The target, a SWIM zinc finger family protein from an unclassified Endozoicomonas, had this sequence: MHSLNPDLIDLFRAKTAQRGVDYFRRNKVISLELDDETGILSGQVKGSEGRVYLVDIELNPYPDDPAEDAVSGTCTCPIQFNCKHVCALMLRAEKHFGRGSN

The starting binder, a 125-residue nanobody, had this one: EVQLVESGGGLVEAGGSLRLSCVASGLTFSRYYMAWFRQVPGQEREFVSHISRSGTITYYADSVKGRFTISRDNAKNAMYLQMNELKPDDTAVYYCAATRARNYIAEEPSSYSFWGQGTQVTVSS

Here is the predicted structure of the unmutated complex.
Amino acid sequence: MHSLNPDLIDLFRAKTAQRGVDYFRRNKVISLELDDETGILSGQVKGSEGRVYLVDIELNPYPDDPAEDAVSGTCTCPIQFNCKHVCALMLRAEKHFGRGSN
Amino acid sequence: EVQLVESGGGLVEAGGSLRLSCVASGLTFSRYYMAWFRQVPGQEREFVSHISRSGTITYYADSVKGRFTISRDNAKNAMYLQMNELKPDDTAVYYCAATRARNYIAEEPSSYSFWGQGTQVTVSS
Repeated sequence: MHSLNPDLIDLFRAKTAQRGVDYFRRNKVISLELDDETGILSGQVKGSEGRVYLVDIELNPYPDDPAEDAVSGTCTCPIQFNCKHVCALMLRAEKHFGRGSN
Repeated sequence: EVQLVESGGGLVEAGGSLRLSCVASGLTFSRYYMAWFRQVPGQEREFVSHISRSGTITYYADSVKGRFTISRDNAKNAMYLQMNELKPDDTAVYYCAATRARNYIAEEPSSYSFWGQGTQVTVSS
């Protein structure tokens, strides 16, 4: 059973994190793909009124330098950067690829 | 000693193009998120563009999106800003900035730890 990673939530503004958690819990993340060679995480997140937003996130590109916590993600939504959809995709990825999927 | 040095500014007619460069020393460049900001005297620094550590993720202020392109070359410790379709409102001192801060906010100047001295861009009508 996975729990939400509190350190990941802290990477976002508080209101953004709140809404990202809500989207994750409501299963708004509908696709997820990790490119292991580039470290780019991509996915689709449902928005309101049937819209689907495309999200790309750069994970730590330096595997020999762990513990870099910052995030850089883009989204096709009007906010564009490190929005709730980026947060929701990060949370989904943690559940899918994180400690419990090992 | 960390140094960020901008170059490539100048005077250009409206509709023209300029390419700015920012060369970094004294830091492990590839670990830093980078940004361009600009400032008109008497105003606060305004966010222009952000680029992720690998260069894959880019983000632009609405006022420059579609006209400006940020890029970086980690082998050369350099970041660039290609500015096309320049307008008089783009006239400012342009600064490069660097951060590794955990909870950085790309558009907030207070998130950035290192700054260049700036390069002047003047767009005439």

The site centred on target strands bearing Ile40, Asp56 to Leu59 and Val71 to Thr74. Around them lay an acidic loop from Asn60 to Ala70, a loop presenting Gln80 and Phe81, and helical Asp7, Asp10 and Leu11, with Phe12 and Arg13 just beyond. Numbering is sequential along each chain, without an antibody scheme. All structures and binding effects described here were computed, and none was measured. Each step made swaps in the parent sequence, the best nanobody up to that point.

The first step paired p.His50Gln with p.Ser52Asn in CDR2. His50 had hydrogen-bonded to target Ser72 and rested against Phe81, while Ser52 had hydrogen-bonded to target Glu58. Together the swaps hurt predicted binding badly. No reliable pose emerged, so neither could be blamed individually, and the parent sequence stayed.

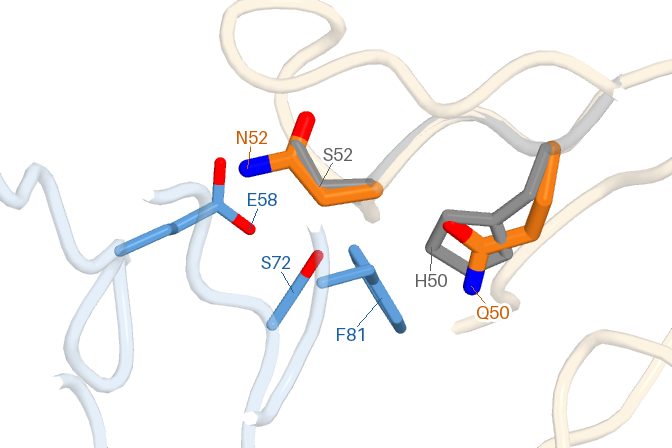
The swaps p.His50Gln and p.Ser52Asn, laid onto the earlier pose near target Glu58, Ser72 and Phe81, with old side chains gray, new ones orange and target residues blue. Here and below, any dashes link polar atoms that lie close in one sampled model; the discussion ignores those that don't recur across predictions.

Next, p.His50Trp was combined with p.Ile57Ser. Binder Ile57 had lain across target Asp56, Glu58 and Ser72 to Thr74. Predicted binding afterwards was far worse than that of the parent sequence, and the complex could not be placed with confidence. Tryptophan may have crowded the interface, or serine may have left the strands uncovered.

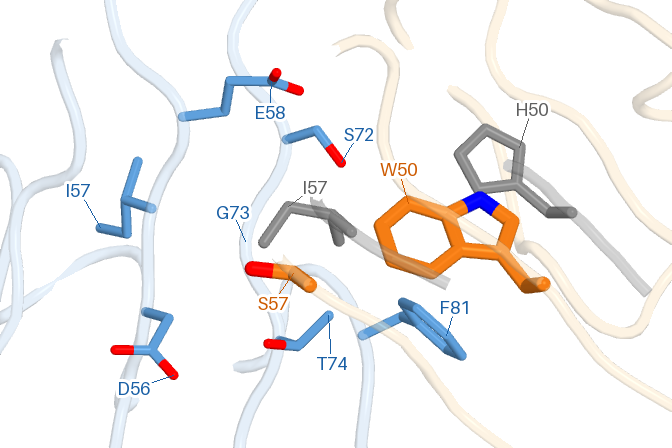
The swaps p.His50Trp and p.Ile57Ser, with target Asp56, Glu58, Ser72 to Thr74 and Phe81.

The swap p.Ser52Gln then tested the serine bonded to target Glu58 by itself. It merited attention because it severely impaired predicted binding, leaving no dependable pose. Glutamine can also form hydrogen bonds, so the position probably required a short side chain as well as a polar one.

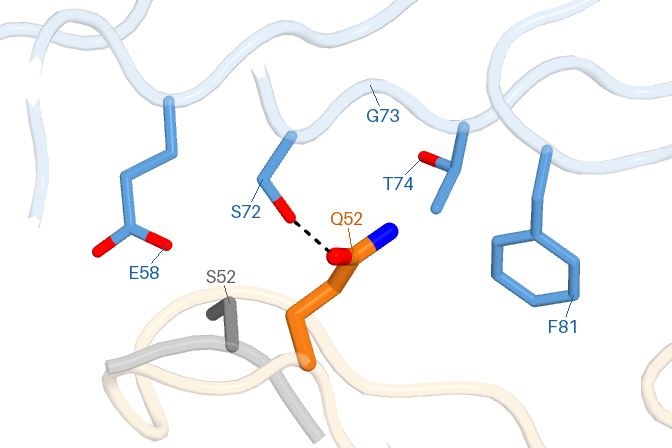
The swap p.Ser52Gln, with target Glu58, Ser72 to Thr74 and Phe81.

In p.Gly55Leu, a side chain was added where CDR2 had only grazed target Glu58. With it present, the binder's hold was expected to loosen greatly, and the pose became uncertain. Glycine allows backbone angles that other residues resist, and the loop may have depended on them.

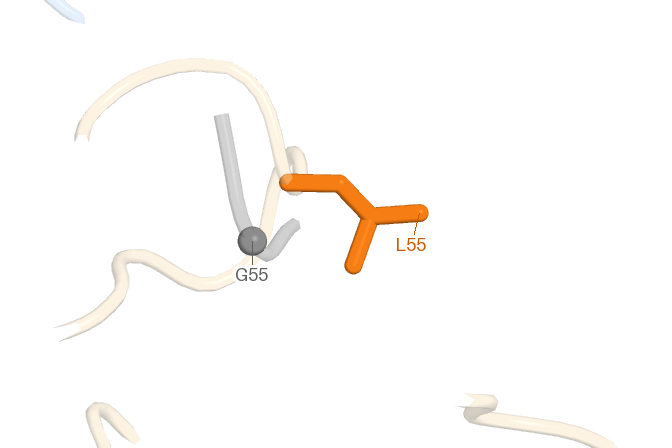
The swap p.Gly55Leu, with no target residue near enough to draw.

The following step joined p.Arg31Tyr in CDR1 to p.Tyr59Ser in CDR2. Arg31 had formed a salt bridge with target Asp65, and Tyr59 had leaned on target Gln80 and Phe81. Computed binding was heavily impaired, with no trustworthy complex. Losing the charge pair, the aromatic surface or both could have been responsible.

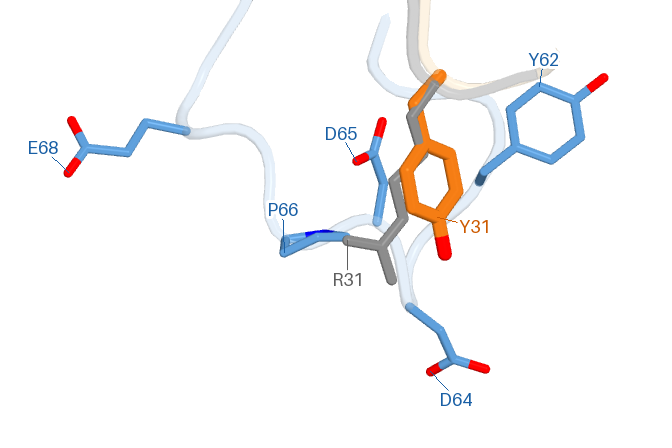
The swap p.Arg31Tyr, with target Tyr62, Asp64 and Asp65.

In CDR3, p.Asn103His replaced a residue in faint contact with target Asp10. Engineered into the parent sequence, it loosened predicted binding. Histidine nevertheless hydrogen-bonded to both the side chain and backbone of Asp10, while binder Arg31 lost its packing against target Asp65. These contacts did not readily explain the decline.

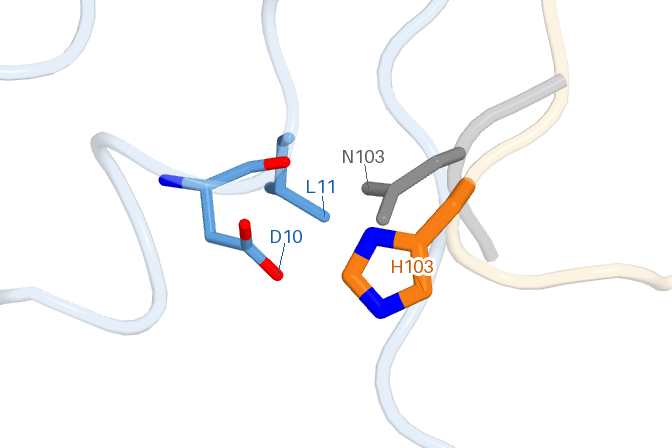
The swap p.Asn103His, with target Asp10 and Leu11.

Next came p.Thr56Arg, at a CDR2 residue that had sat against target Ile40. It helped predicted binding and entered the parent sequence. Arginine kept the Ile40 contact and reached target Thr38, although binder Arg31 again lost its packing with target Asp65. The longer side chain probably covered more surface, and its charge may have suited the acidic surroundings.

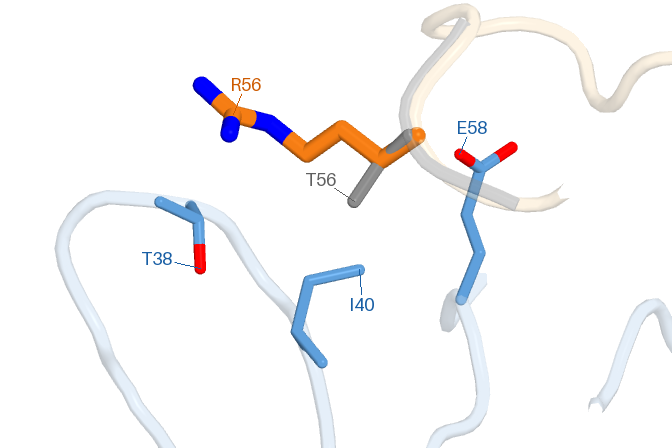
The swap p.Thr56Arg, with target Thr38, Ile40 and Glu58.

The swaps p.Tyr104Pro and p.Ile105Tyr altered neighbours in CDR3. Tyr104 had contacted target Ala70 and Val71, hydrogen-bonding to the latter's backbone, and Ile105 had touched target Arg13. Predicted binding fell far below that of the parent sequence, without a credible pose. Proline removed an aromatic ring and constrained the backbone, though the added bulk at 105 could also have mattered.

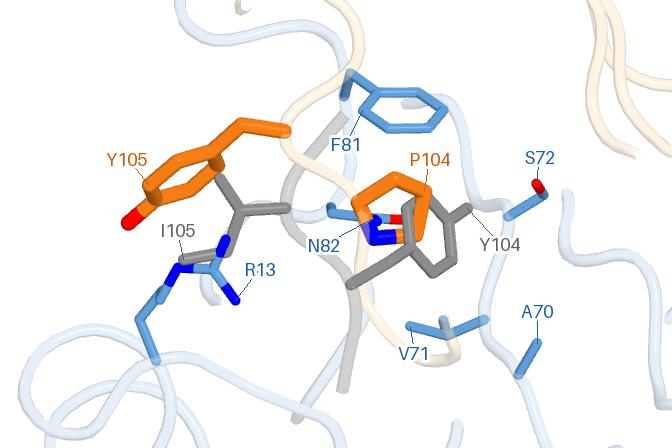
The swaps p.Tyr104Pro and p.Ile105Tyr, with target Arg13, Ala70 to Ser72 and Phe81.

Another CDR3 step combined p.Ala101Ser with p.Ala106Pro. Ala101 had brushed target Ala70, and Ala106 had nestled against target Phe81. The pair was notable for sharply impairing predicted binding. No convincing pose remained, perhaps because proline distorted the loop, although the serine's share was unresolved.

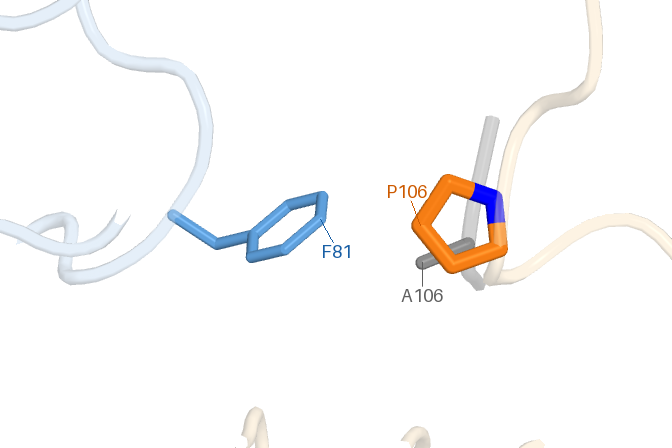
The swap p.Ala106Pro, with target Phe81.

The swaps p.Ser30Pro and p.Ser52Tyr removed serines then hydrogen-bonded to target Tyr62 and Glu58, respectively. With both present, the modelled hold weakened drastically and the binder's placement was unreliable. Proline may have contributed, but every larger residue tried at 52 had now accompanied a large loss, consistent with a cramped position.

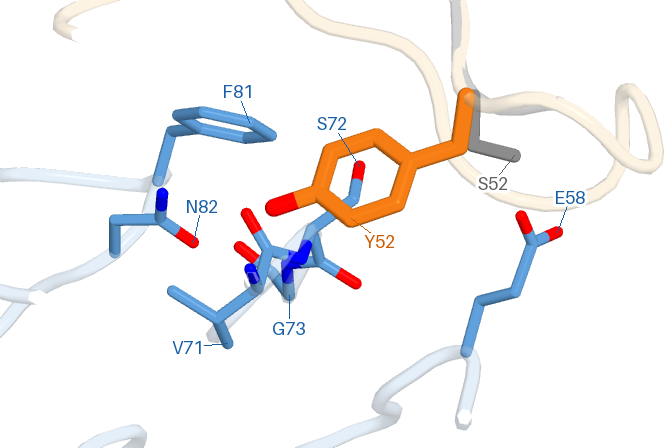
The swap p.Ser52Tyr, laid onto the earlier pose near target Glu58, Val71 to Gly73 and Phe81.

The next step coupled p.Arg56Ser with p.Asn103Leu. Arg56 had spanned target Thr38 and Ile40, while Asn103 had just reached target Asp10. Predicted binding was strongly impaired. Serine retained only Ile40, and leucine met target Phe81. Binder Tyr104 also left target Ala70, and binder Glu108 lost a salt bridge to target Arg13. Both the shorter reach at 56 and a shifted CDR3 were plausible causes.

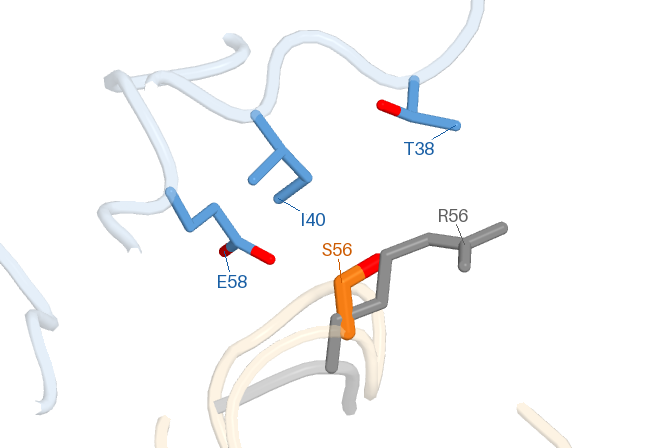
The swap p.Arg56Ser, with target Thr38, Ile40 and Glu58.

The pair p.Arg100Asn and p.Tyr104Ser changed an arginine salt-bridged to target Asp65 and the tyrosine beside target Ala70 and Val71. Introduced into the parent sequence, they greatly loosened predicted binding and left the pose unresolved. Both replacements of Tyr104 had fared poorly, suggesting that its ring mattered, though neither was tested alone.

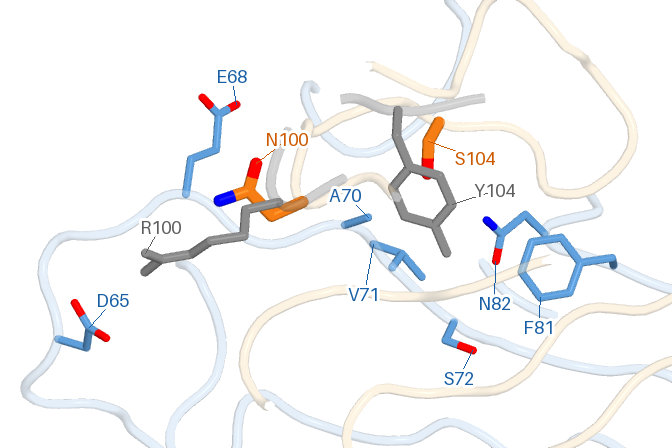
The swaps p.Arg100Asn and p.Tyr104Ser, with target Asp65, Ala70 to Ser72 and Phe81.

The single swap p.Arg102Ser shortened a residue that had hydrogen-bonded to the backbone of target Asp7 and lain against Leu11 and Asp69. It hurt predicted binding. Serine only skimmed that region, and binder Tyr33 and His50 lost contacts with target Ser72. Arginine's reach apparently tied CDR3 to both the helix and the acidic loop.

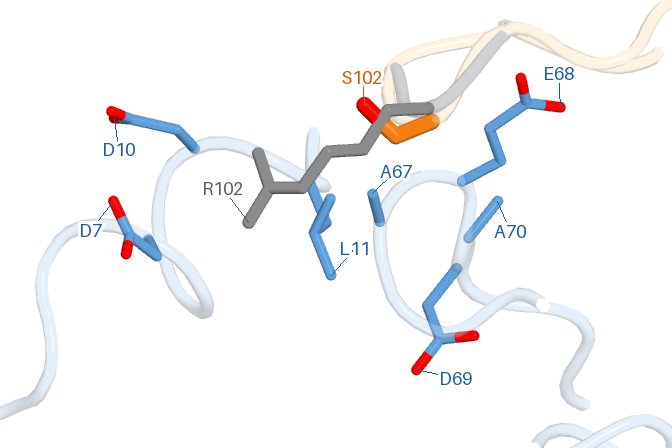
The swap p.Arg102Ser, with target Asp7, Leu11, Asp69 and Ala70.

Then p.Tyr33Arg was made with p.Arg53Trp. Tyr33 had touched target Ala70 and Ser72 and hydrogen-bonded to the Ala70 backbone, while Arg53 had made a backbone hydrogen bond with target Glu58. Predicted binding was better than that of the parent sequence, and both swaps were carried forward. Tryptophan spread over target Glu58 to Pro61, Ala70 and Val71, and Arg33 hydrogen-bonded to Ser72 and the Val71 backbone. Binder Arg102 gained a salt bridge to target Asp69, whereas binder Arg31 lost its bridge to target Asp65. The indole's broad coverage was an attractive explanation, but its effect was not isolated.

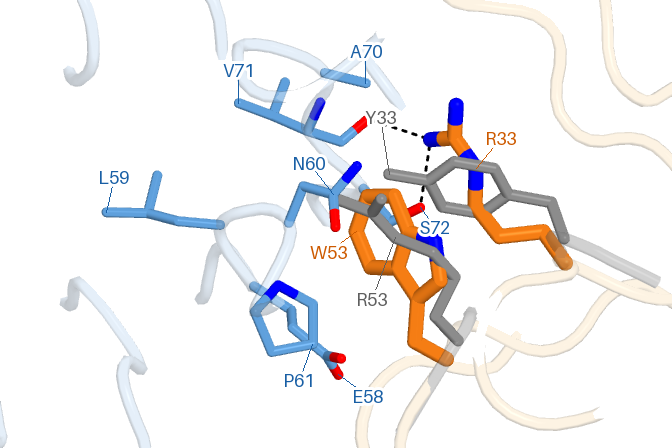
The swaps p.Tyr33Arg and p.Arg53Trp, with target Glu58 to Pro61 and Ala70 to Ser72.

The swaps p.Ser30Thr and p.Ser54His enlarged serines hydrogen-bonded to target Tyr62 and Glu58, respectively. They deserved a look because they impaired predicted binding. Threonine kept its bond and added packing against Tyr62. Histidine reached target Pro61 and retained the backbone bond with Glu58, but lost the side-chain bond. That loss may have outweighed the contacts gained here and elsewhere.

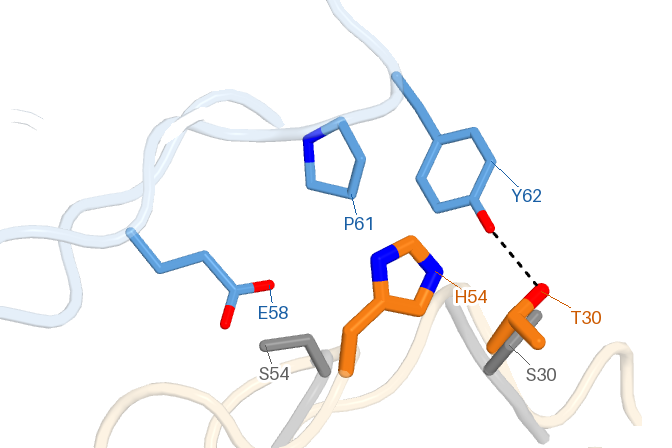
The swaps p.Ser30Thr and p.Ser54His, with target Glu58, Pro61 and Tyr62.

With p.Tyr59Glu, the ring beside target Gln80 and Phe81 gave way to an acid. The binder's hold was expected to loosen considerably. Glutamate still touched Phe81 but no longer Gln80. As the earlier serine variant had also fared badly, the aromatic surface was probably important, and negative charge may have been a further burden.

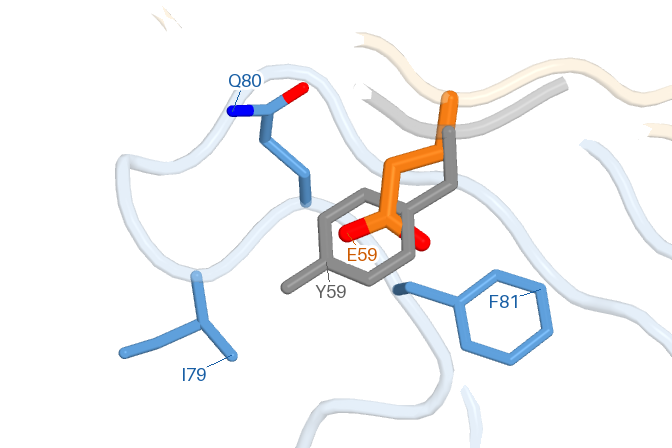
The swap p.Tyr59Glu, with target Ile79, Gln80 and Phe81.

The swap p.Arg31Tyr returned alongside p.Gly55Ile. Arg31 by then touched target Tyr62 and formed a salt bridge with Asp64, while Gly55 lay at the edge of target Glu58. Computed binding was greatly impaired. Tyrosine met Tyr62, Asp64 and Asp65 without pairing charges, and the new isoleucine found no lasting partner. Binder Ile57 also slipped from target Thr74. The result fitted a need for glycine at 55, although the lost salt bridge may have contributed.

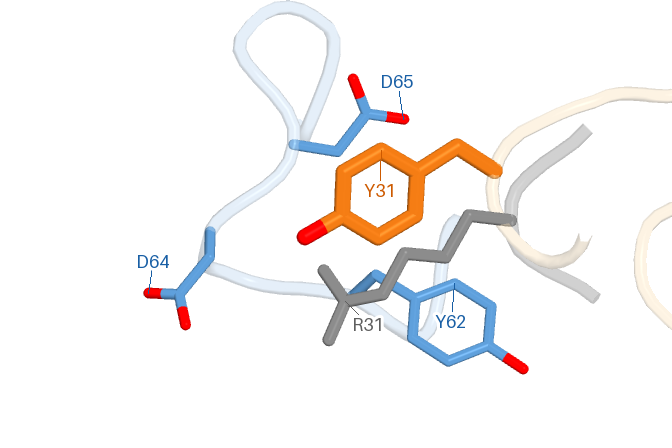
The swap p.Arg31Tyr, with target Tyr62, Asp64 and Asp65.

The reversion p.Trp53Arg was paired with p.Ala101Ser. Trp53 had covered target Glu58 to Pro61, Ala70 and Val71, while Ala101 had only grazed target Ala67. Built into the parent sequence, the swaps loosened predicted binding. Arginine hydrogen-bonded with target Glu58 and Asn60 but covered less surface, and serine remained marginal. This supported a role for tryptophan, though the second swap prevented a clean assignment.

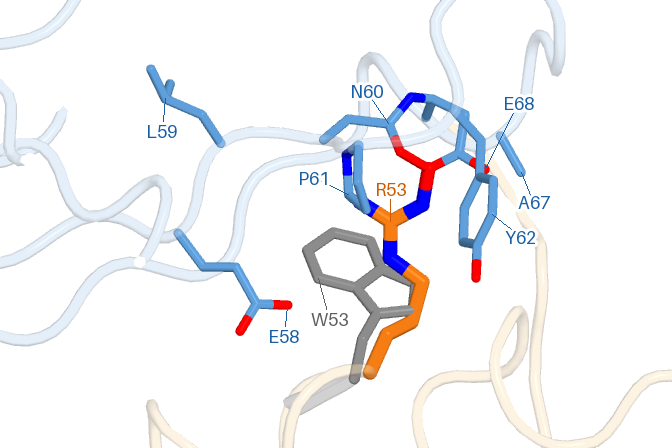
The swap p.Trp53Arg, with target Glu58 to Tyr62.

The swap p.Arg100Asn was then combined with p.Asn103Tyr. Arg100 had been salt-bridged to target Asp65, while Asn103 by then touched target Leu11 and hydrogen-bonded to the Asp10 backbone. The pair helped predicted binding and was retained. Tyrosine settled against target Leu11 and Phe12, and Asn100 only brushed target Ala67. Binder Arg31 regained its bridge to target Asp65, and binder Tyr104 hydrogen-bonded to target Ser72 as Arg33 lost its own bonds. Tyrosine may have fitted this nonpolar patch in a way that histidine and leucine had not in earlier backgrounds, but the credit belonged to the pair. Its tolerance of Asn100 also pointed to Ser104 as the likelier cause of the earlier loss when those two were combined.

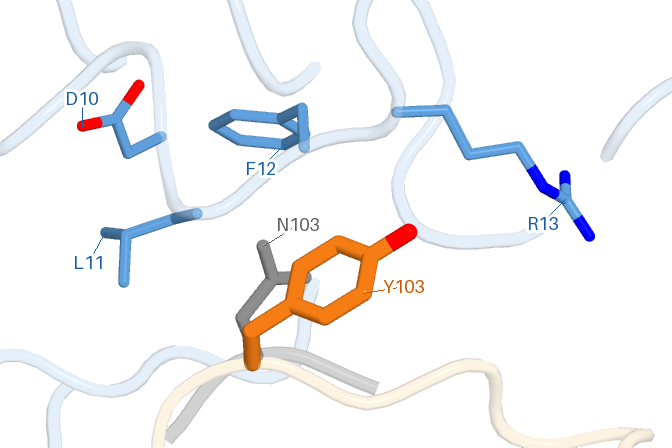
The swap p.Asn103Tyr, with target Asp10 to Arg13.

The best design overall carried p.Tyr33Arg, p.Arg53Trp, p.Thr56Arg, p.Arg100Asn and p.Asn103Tyr. Its interface was modelled with confidence, and its predicted binding was far better than at the start. Its sequence was: EVQLVESGGGLVEAGGSLRLSCVASGLTFSRYRMAWFRQVPGQEREFVSHISWSGRITYYADSVKGRFTISRDNAKNAMYLQMNELKPDDTAVYYCAATNARYYIAEEPSSYSFWGQGTQVTVSS

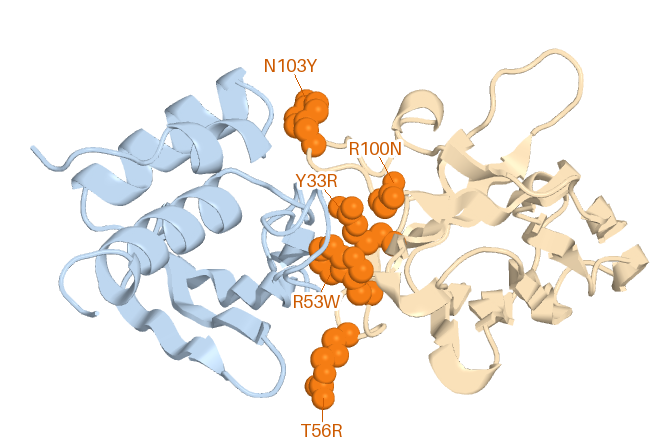
The whole final complex, with the target pale blue, the binder pale orange and side chains differing from the start as orange spheres.

Taken together, the predictions favored a CDR2 with small serines at 52 and 54 bonded to target Glu58, and glycine at 55. Around these they favored broader contacts: Trp53 over the target strands and adjoining loop, Arg56 reaching target Thr38 and Ile40, Ile57 across the strands, and aromatic Tyr59 against target Gln80 and Phe81. In CDR3 they favored long, basic Arg102 between target Asp7 and Asp69, Tyr103 against target Leu11 and Phe12, and Tyr104 by target Ser72 and Phe81. Binder Arg31 supplied positive charge for target Asp64 and Asp65, and binder His50 and Ala106 stayed against target Phe81. The evidence was firmest for binder positions 52, 55, 56, 59 and 102, where single swaps showed the preference, while Arg33 and Asn100 had no demonstrated benefit of their own. The predictions argued against bulk at 52 or 55, an acid at 59, short side chains at 56 or 102 and, less certainly, proline in the contacting loops.